# Antibody variants against a DUF481 domain-containing protein

Target, a DUF481 domain-containing protein from Ignavibacteria: MIAAGLGNTWVDNKNTRFKTDYSFTYSFQSDVVKNPFVKNNFPGLRFTYNFWHNLTASTDFESIFIADWNLDNSKDVRIDFYNALPIKISEVFSLKPSLQLLWRNEPSLTEIDLFGSNGTPAGTTVLTPLKKLDSLFSLTLVVKI

Starting Fv, numbered sequentially along each chain: VH: EVQLVQSGAEVKKPGASVKVSCKASGYNPADRYWYWVRQAPGQGLEWIGEIDTNYDEINFNEKFKSRATLTVDTSTSTAYLELSSLRSEDTAVYYCARDQYYGYWGQGTLVTVSS VL: DIQMTQSPSSLSASVGDRVTITCKASQNVNNQLAWFQQKPGKAPKGLIYSASTLQSGVPSRFSGSGSGTDFTLTISSLQPEDFATYYCQQNYSLPDTFGQGTKVEIK

Modelled complex:
């Protein structure tokens, strides 16, 4: 992905930082299965924010949001939303619980069968979307050398 | 309870450097910042700079940025302020402080700069 | 830089009096305002942080109020041990800055 854009800093003080970025992008994609009707390269728009806030002396909150919009397919919107709580335990150790949410407006499709009024297969299928949202919780130990 | 013990008084000539130490007697997760503040005789308090130990980020008052160095030795829990190119106007009591809200203060170190 | 201006520069009061010291910031500091007490020959001692929260071990006769740019330290009944110089301080924006101080003298 190649990107060029503009950023703006809304808040920048000792306890809070909030910044947004707005980019024009060009993406390069490789398919697992070749499809001559699907573009592998496309222009896009990216919006990001970075938010940081001090909660206590030992604990901060950080949040990163990335939204990508494929300009060649207006329904292709992808979001990466990351949140974490860095916690200082000692002079050398920190703990960082985090939650990452990955969302796609246009997930992959799969086929399911239809059934007739007597419970037998009708011989046709319909497409249904796969899960739009994936989530990952992580607990990271950070060691400061 | 955390206690901060600073190095002893110093007398310096103009143009010299001074290095003031500040030793903490333990660790508290709330002890995120090392602060340095000075007070000239008969005057108010002036912030010199800080170390945020969560990110190893050092910030200075612009007045001191070219002459001041802040360091921490984590193995001894000791912070250092070094101030170079001393002038008579640098005669002051130098304090270290800790805690996000300046909850612990050292006893102060008198630095006298005279010819 | 955010300038902190205290009023008055000095005052004289009797034991038992209610004492009020004001602090004005040149810019918004939200509630990130602290008050310190300093006696001659001693390091400053924290009294109040976050505009109104008492530090541990500070007598309840001390109170703080205000937000934004205008702040007040109140001593509800002045005691002989309260003879000192008082400083306000903001830590909202770098550099941290202190007021010029208010000297409280016992009549």
């Amino acid at each position: 992905m190649i990107a060029a854009g503009l950023g703006n800093t809304w808040v920048d003080n000792k306890n809070t930082r909030f910044k947004t970025d707005y980019s024009f992008t060009y993406s390069f994609q490789s398919d697992v299965v070749k499809n001559p009707f699907v573009k592998n390269n496309f222009p896009g728009l990216r919006f990001t924010y970075n938010f940081w806030h001090n909660l206590t002396a030992s604990t901060d909150f950080e949040s990163i949001f990335i939204a990508d919009w494929n300009l060649d397919n207006s329904k292709d919107v992808r979001i990466d939303f990351y949140n974490a709580l860095p916690i200082k335990i000692s002079e050398v150790f920190s703990l960082k619980p985090s939650l990452q949410l990955l969302w796609r407006n246009e997930p992959s499709l799969t086929e399911i069968d239809l059934f007739g009024s007597n419970g037998t297969p009708a011989g046709t299928t319909v497409l249904t979307p796969l899960k739009k949202l994936d989530s990952l919780f992580s607990l990271t130990l950070v060691v400061k050398i | 309870e955390v206690q901060l013990v600073q190095s002893g008084a110093e007398v310096k000539k103009p143009g010299a450097s001074v290095k003031v130490s500040c030793k903490a007697s333990g660790y508290n997760p709330a002890d995120r910042y090392w602060y340095w503040v000075r007070q000239a005789p008969g005057q108010g308090l002036e912030w010199i700079g800080e170390i945020d130990t969560n990110y190893d980020e050092i910030n200075f008052n612009e007045k001191f940025k070219s002459r001041a160095t802040l360091t921490v030795d984590t193995s001894t829990s000791t912070a250092y302020l070094e101030l170079s190119s001393l002038r008579s106007e640098d005669t002051a009591v130098y304090y270290c402080a800790r805690d996000q809200y300046y909850g612990y203060w050292g006893q102060g170190t008198l630095v006298t700069v005279s010819s | 830089d955010i300038q902190m201006t205290q009023s008055p520069s000095s005052l004289s009061a009797s034991v038992g009096d209610r004492v009020t010291i004001t602090c004005k910031a040149s810019q918004n500091v939200n509630n990130q305002l602290a008050w310190f007490q300093q006696k001659p020959g001693k390091a400053p001692k924290g009294l109040i942080y976050s505009a109104s929260t008492l530090q541990s071990g500070v007598p309840s006769r001390f109170s703080g109020s205000g937000s934004g740019t205008d702040f007040t330290l109140t001593i509800s009944s002045l005691q002989p041990e309260d003879f000192a110089t008082y400083y306000c301080q903001q830590n909202y924006s770098l550099p941290d800055t202190f007021g010029q101080g208010t000297k409280v003298e016992i009549k």

All structures and changes in binding reported here are predicted, and none is measured.

## CDR-L3 and CDR-H1

For VL tyrosine 92 to glutamate, predicted binding is lower than in the starting design. Tyr92 packs against and hydrogen bonds to target Asn13, while its backbone pairs with that of target Lys14. The mutant has no reliable pose, so the reason is uncertain, but glutamate would lack the ring that covers Asn13. The starting design remains the running best.

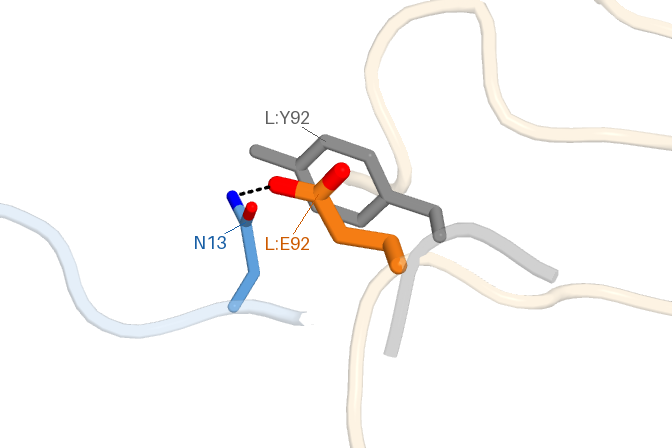
VL tyrosine 92 to glutamate beside target Asn13, with the old side chain gray, the new one orange and target residues blue. Each close-up shows one of several predicted models, with close polar atoms joined by dashes; the text counts only contacts that most of the models share.

The computed ranking puts VH tyrosine 27 to leucine with VH arginine 32 to lysine far below the running best. Tyr27 rests on target Ser90 and Glu91, and Arg32 lies against target Ala57 and forms a salt bridge with target Asp60. The mutant cannot be placed with confidence, and neither swap can be singled out. Both are dropped.

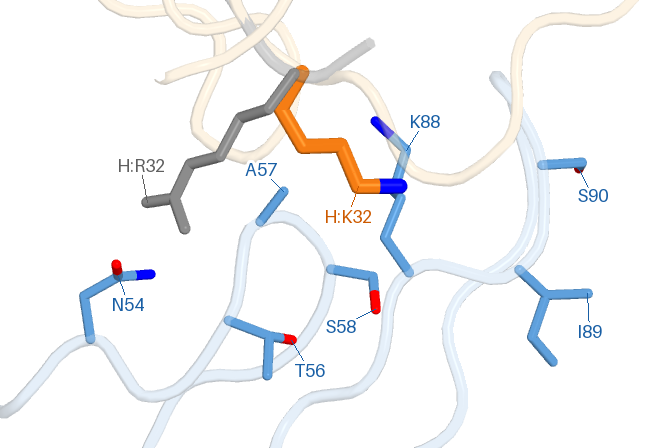
VH arginine 32 to lysine near target Ala57, Ser58 and Lys88, with the mutant laid onto the earlier pose.

## CDR-H2 and the surroundings of target Lys14

VH aspartate 56 to glycine weakens predicted binding. Asp56 forms a salt bridge with target Lys144. Glycine cannot supply that charge and may also loosen the loop, though the mutant's pose is too uncertain to confirm either effect. Asp56 stays.

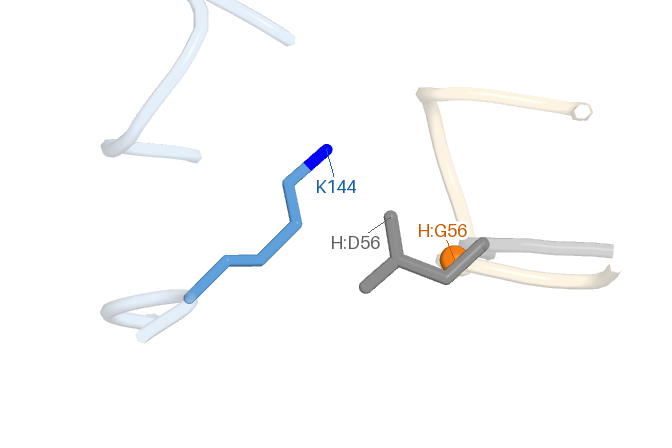
VH aspartate 56 to glycine beside target Lys144.

The verdict on VH asparagine 54 to leucine is a predicted stabilization of binding. Asn54 packs only against target Lys88, whereas leucine reaches Pro86 and Ile87 too. Proline, isoleucine and the hydrocarbon stem of lysine plausibly suit a nonpolar partner better than an amide.

Elsewhere, VH Arg32 gains packing with target Lys88, VH Tyr55 with target Pro86, and VH Thr74 with target Lys144. VH Tyr33 and Tyr35 lose their contacts with target Lys14. This mutant becomes the running best.

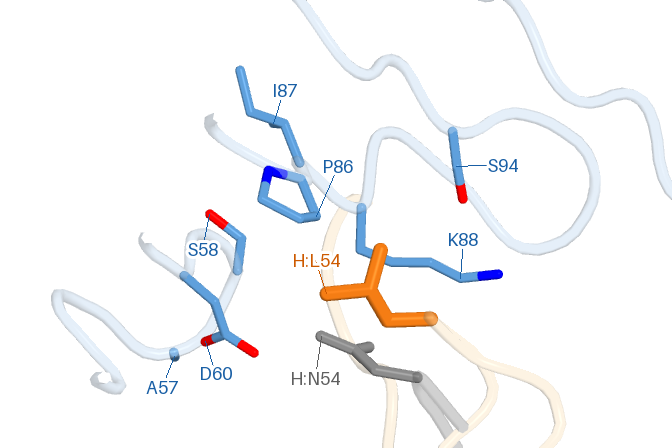
VH asparagine 54 to leucine among target Asp60, Pro86, Ile87 and Lys88.

With VH glutamate 50 to glutamine, the modelled interaction benefits. A salt bridge to target Lys14 becomes a hydrogen bond. VL Asp96 already pairs with that lysine, so a second carboxylate may cost more in lost hydration and repulsion than it returns. Gln50 joins Leu54 in the running best.

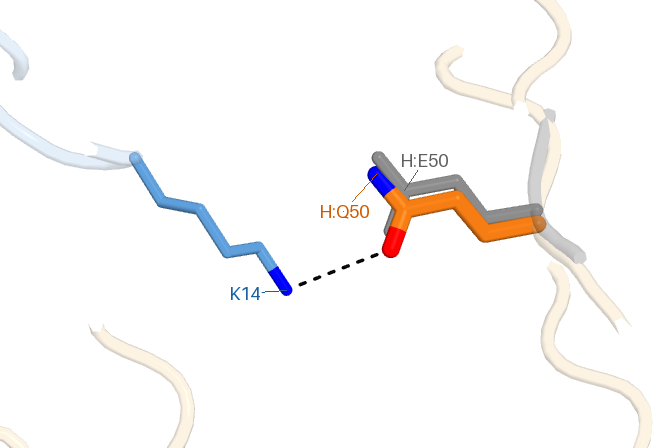
VH glutamate 50 to glutamine beside target Lys14.

The VL leucine 94 to phenylalanine mutant is predicted to perform on par with the running best. Both side chains lie against target Lys14, so the ring appears to fit without adding much. The running best keeps Leu94.

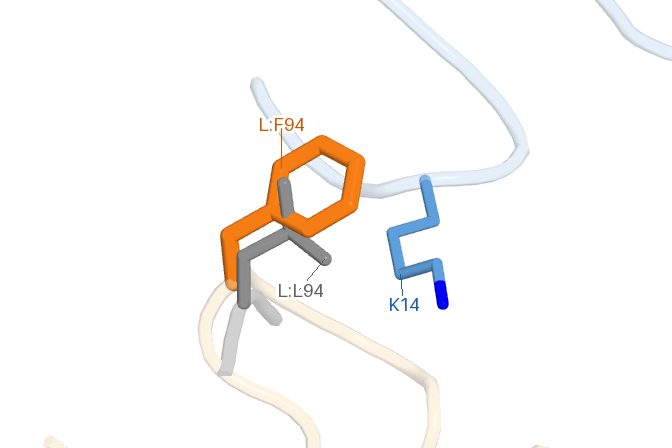
VL leucine 94 to phenylalanine beside target Lys14.

## The surface around target Asp60 and Lys88, with CDR-L3

For VH tyrosine 55 to threonine, computed binding is lower. Tyr55 hydrogen bonds to target Trp52 and Asp60 and packs against Asp60 and Pro86. Threonine only grazes Asp60, suggesting that a hydroxyl is of little use without the ring's reach. VH Glu57 gains a salt bridge to target Arg17, but VH Arg32 loses its packing with target Lys88, as does VL Gln32 with target Asn15. Tyr55 stays.

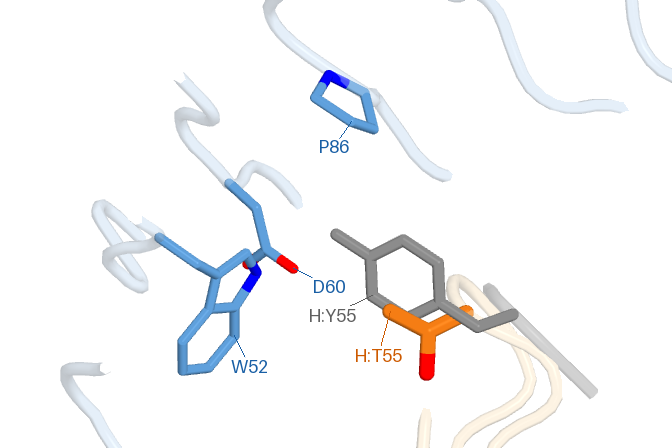
VH tyrosine 55 to threonine near target Trp52, Asp60 and Pro86.

VH leucine 54 to isoleucine with VL leucine 94 to alanine ranks far below the running best in the prediction. The two leucines cover target Pro86 to Lys88 and target Lys14, respectively, and the mutant yields no dependable pose. Isoleucine branches closer to the backbone and may fit poorly, while alanine offers less surface to the lysine. Either could be responsible, and neither is kept.

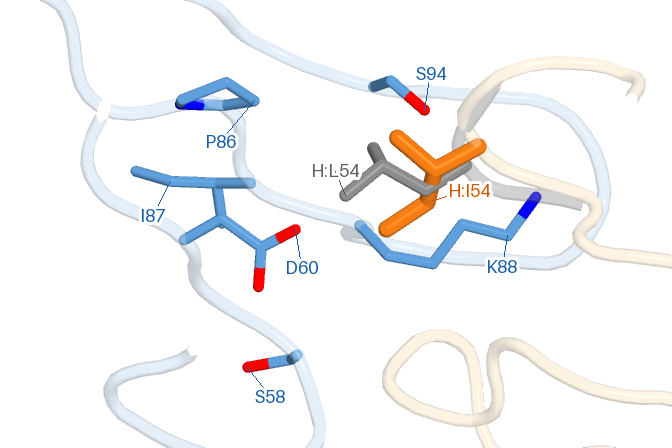
VH leucine 54 to isoleucine near target Pro86, Ile87 and Lys88, with the mutant laid onto the earlier pose.

Together, VH proline 29 to isoleucine and VL leucine 94 to glutamine weaken modelled binding. Pro29 brushes target Lys88, Ile89 and Ser90, while Ile29 makes no lasting contact. Gln94 still lies against target Lys14. These small contact changes explain little; lost loop rigidity or a more polar neighbor for the lysine might matter. The pair is dropped.

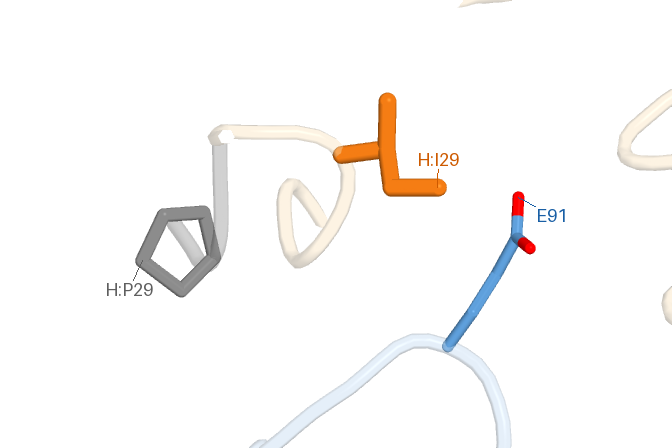
VH proline 29 to isoleucine near target Glu91, with the old binder laid onto the new pose.

VH tyrosine 55 to phenylalanine with VL asparagine 91 to tyrosine is predicted to be strongly destabilizing for binding. Without the hydroxyl, Phe55 loses the hydrogen bonds to target Trp52 and Asp60 and instead lies against target Arg17 and Trp52. Tyr91 packs against target Lys14, which Asn91 only skims.

The pose shifts. VH Tyr27, Pro29 and Arg32 find new contacts, but Arg32 loses both its salt bridge to target Asp60 and its packing with target Lys88, and VH Thr53 loses a hydrogen bond to that lysine. The missing hydroxyl or the added bulk could drive the shift, and neither swap is kept.

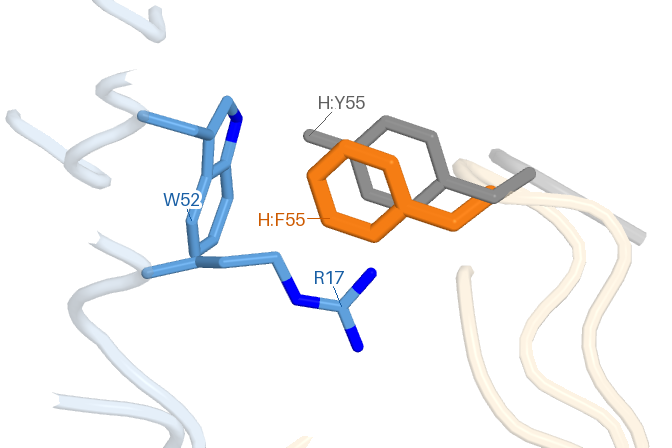
VH tyrosine 55 to phenylalanine near target Arg17 and Trp52, with the old binder laid onto the new pose.

With VL asparagine 91 to serine and VL aspartate 96 to asparagine, the predicted interaction suffers greatly. Asn91 has only a glancing contact with target Lys14, while Asp96 supplies its remaining salt bridge. Losing that charge is a plausible cause, but the swaps come together and no trustworthy pose emerges. Both are dropped.

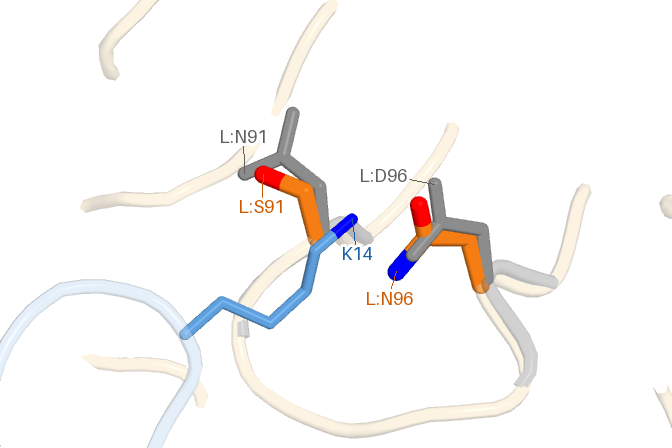
VL aspartate 96 to asparagine and VL asparagine 91 to serine near target Lys14, with the mutant laid onto the earlier pose.

The VH leucine 54 to tryptophan mutant performs far worse than the running best in the model. Tryptophan keeps leucine's contacts with target Pro86, Ile87 and Lys88 and spreads onto Ser58, Thr59 and Asp60. VH Tyr27 gains packing with target Glu91, and VH Glu57 pairs with target Arg17.

However, VH Arg32 no longer packs against target Lys88, and hydrogen bonds are lost from VH Thr53 to Lys88 and from VH Gln50 to target Lys14. The large ring seems to gain its extra surface by disturbing the fit of other residues. Leu54 stays.

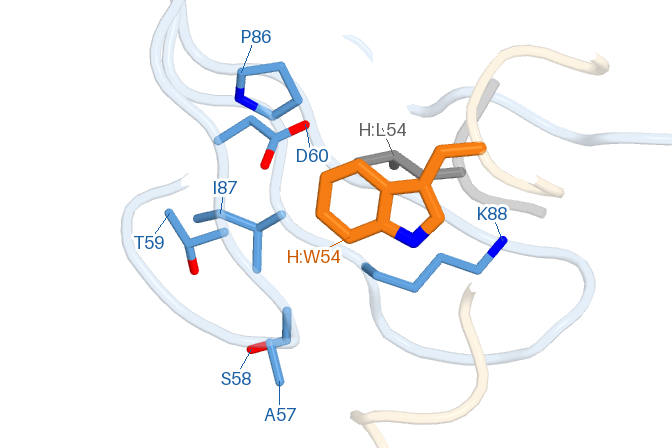
VH leucine 54 to tryptophan among target Ser58, Asp60, Pro86 and Lys88.

## CDR-H1 and CDR-L3 on either side of the interface

For VH arginine 32 to lysine alone, predicted binding is much lower. Lysine keeps the salt bridge to target Asp60 and the packing with target Lys88. It also packs against target Ala57 and Ser58 and makes a backbone hydrogen bond with Ala57. VH Glu57 and Thr74 gain contacts, while VH Thr53 loses a hydrogen bond to target Lys88 and VL Gln32 loses its packing with target Asn15.

VH Asp52 now sits close to the like charge of target Asp60. Arginine's broad guanidinium group may hold these acids in a better arrangement than lysine can. This swap could also account for the earlier loss alongside VH Leu27. Arg32 stays.

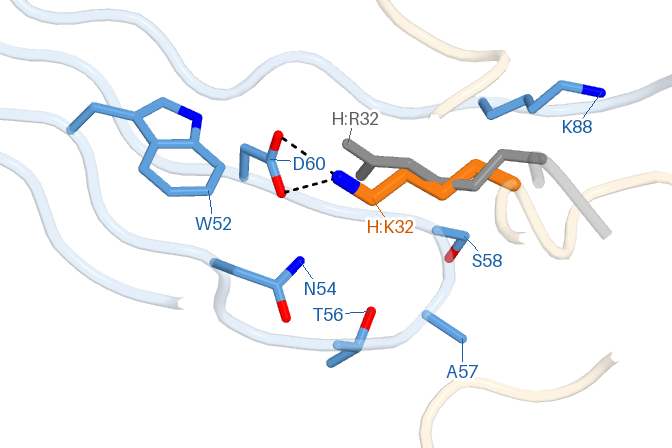
VH arginine 32 to lysine among target Ala57, Ser58, Asp60 and Lys88.

The computed ranking places VH aspartate 31 to threonine with VL leucine 94 to phenylalanine above the running best. Asp31 has no stable contact, and Thr31 just reaches target Glu91. Phe94 lies against target Lys14, as leucine does. VH Thr74 gains packing with Glu91, and VH Thr53 loses a hydrogen bond to target Lys88.

Because Phe94 alone makes little difference, the gain probably comes from Thr31 or from the combination. Removing a negative charge near Glu91 could ease repulsion, but Thr31 is not tested alone. Both swaps enter the running best.

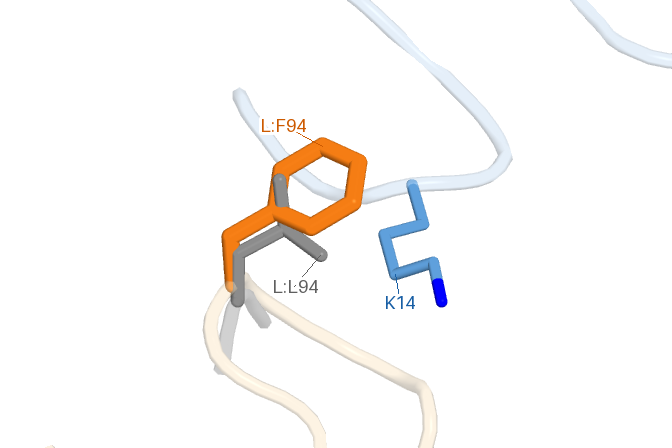
VL leucine 94 to phenylalanine against target Lys14.

VH arginine 32 to serine with VH tryptophan 34 to lysine greatly weakens predicted binding. Serine lacks the charge and length with which Arg32 engages target Asp60 and Lys88. Trp34 has no persistent target contact but may support the loop from within the domain. With two swaps and no reliable pose, the cause stays open. Neither is kept.

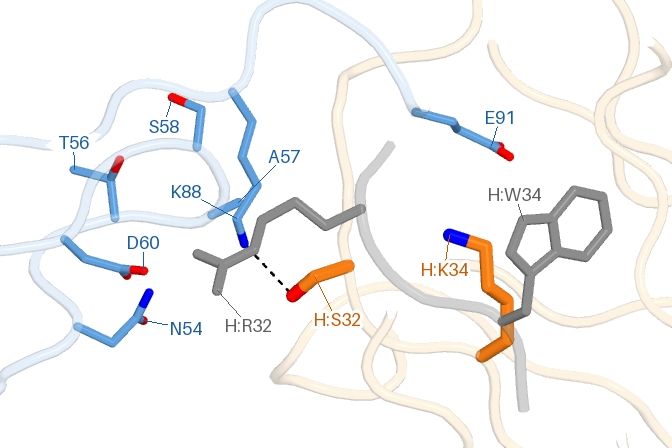
VH arginine 32 to serine and VH tryptophan 34 to lysine near target Asp60, Lys88 and Glu91.

VL aspartate 96 to glutamine is predicted to destabilize binding sharply. The swap removes the salt bridge to target Lys14, and the mutant has no well-defined pose. Both amides tried here accompany large losses, and this one comes alone, suggesting that the lysine needs a charged partner at this position. Asp96 stays.

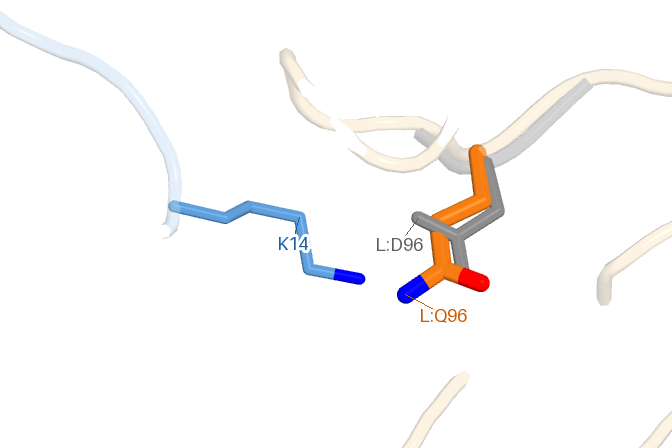
VL aspartate 96 to glutamine beside target Lys14, with the mutant laid onto the earlier pose.

## What this target wants from a binder

The overall best design carries VH Thr31, Gln50 and Leu54 and VL Phe94. It has a confidently modelled interface and is predicted to bind far better than the starting design.

Final sequence: VH: EVQLVQSGAEVKKPGASVKVSCKASGYNPATRYWYWVRQAPGQGLEWIGQIDTLYDEINFNEKFKSRATLTVDTSTSTAYLELSSLRSEDTAVYYCARDQYYGYWGQGTLVTVSS VL: DIQMTQSPSSLSASVGDRVTITCKASQNVNNQLAWFQQKPGKAPKGLIYSASTLQSGVPSRFSGSGSGTDFTLTISSLQPEDFATYYCQQNYSFPDTFGQGTKVEIK

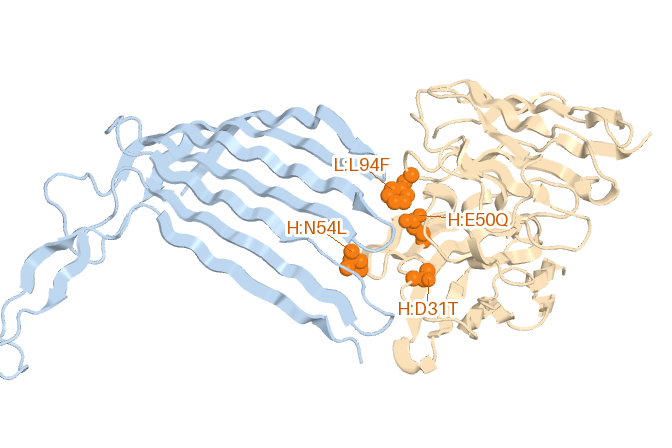
The final complex, with the target pale blue, the binder pale orange and side chains that differ from the start as orange spheres.

Around target Lys14, the predictions favor one acid, VL Asp96, supported by a neutral hydrogen-bonding partner, VH Gln50. Leucine or phenylalanine at VL 94 covers the lysine, and VL Tyr92 supplies a ring against target Asn13.

On target Pro86, Ile87 and Lys88, they favor a medium-sized nonpolar side chain, VH Leu54. Target Asp60 is best served by VH Arg32 and VH Tyr55, which also reaches target Trp52, while target Lys144 favors the acid of VH Asp56. Near target Glu91, a neutral VH 31 is tentatively preferred. The final model also pairs Glu91 with VH Arg98 and shows hydrogen bonds from VH Gln100 to target Asn54 and Ala57 and from the VH Thr53 backbone to target Lys88 and Lys144, though these binder positions are untested.

The predictions argue against neutralizing VL Asp96, removing the VH Asp56 side chain, replacing VH Arg32 even with lysine, shortening VH Tyr55, making VL 92 acidic or enlarging VH 54 to tryptophan. They favor side chains that fit alongside their neighbors over those that simply touch more of the target.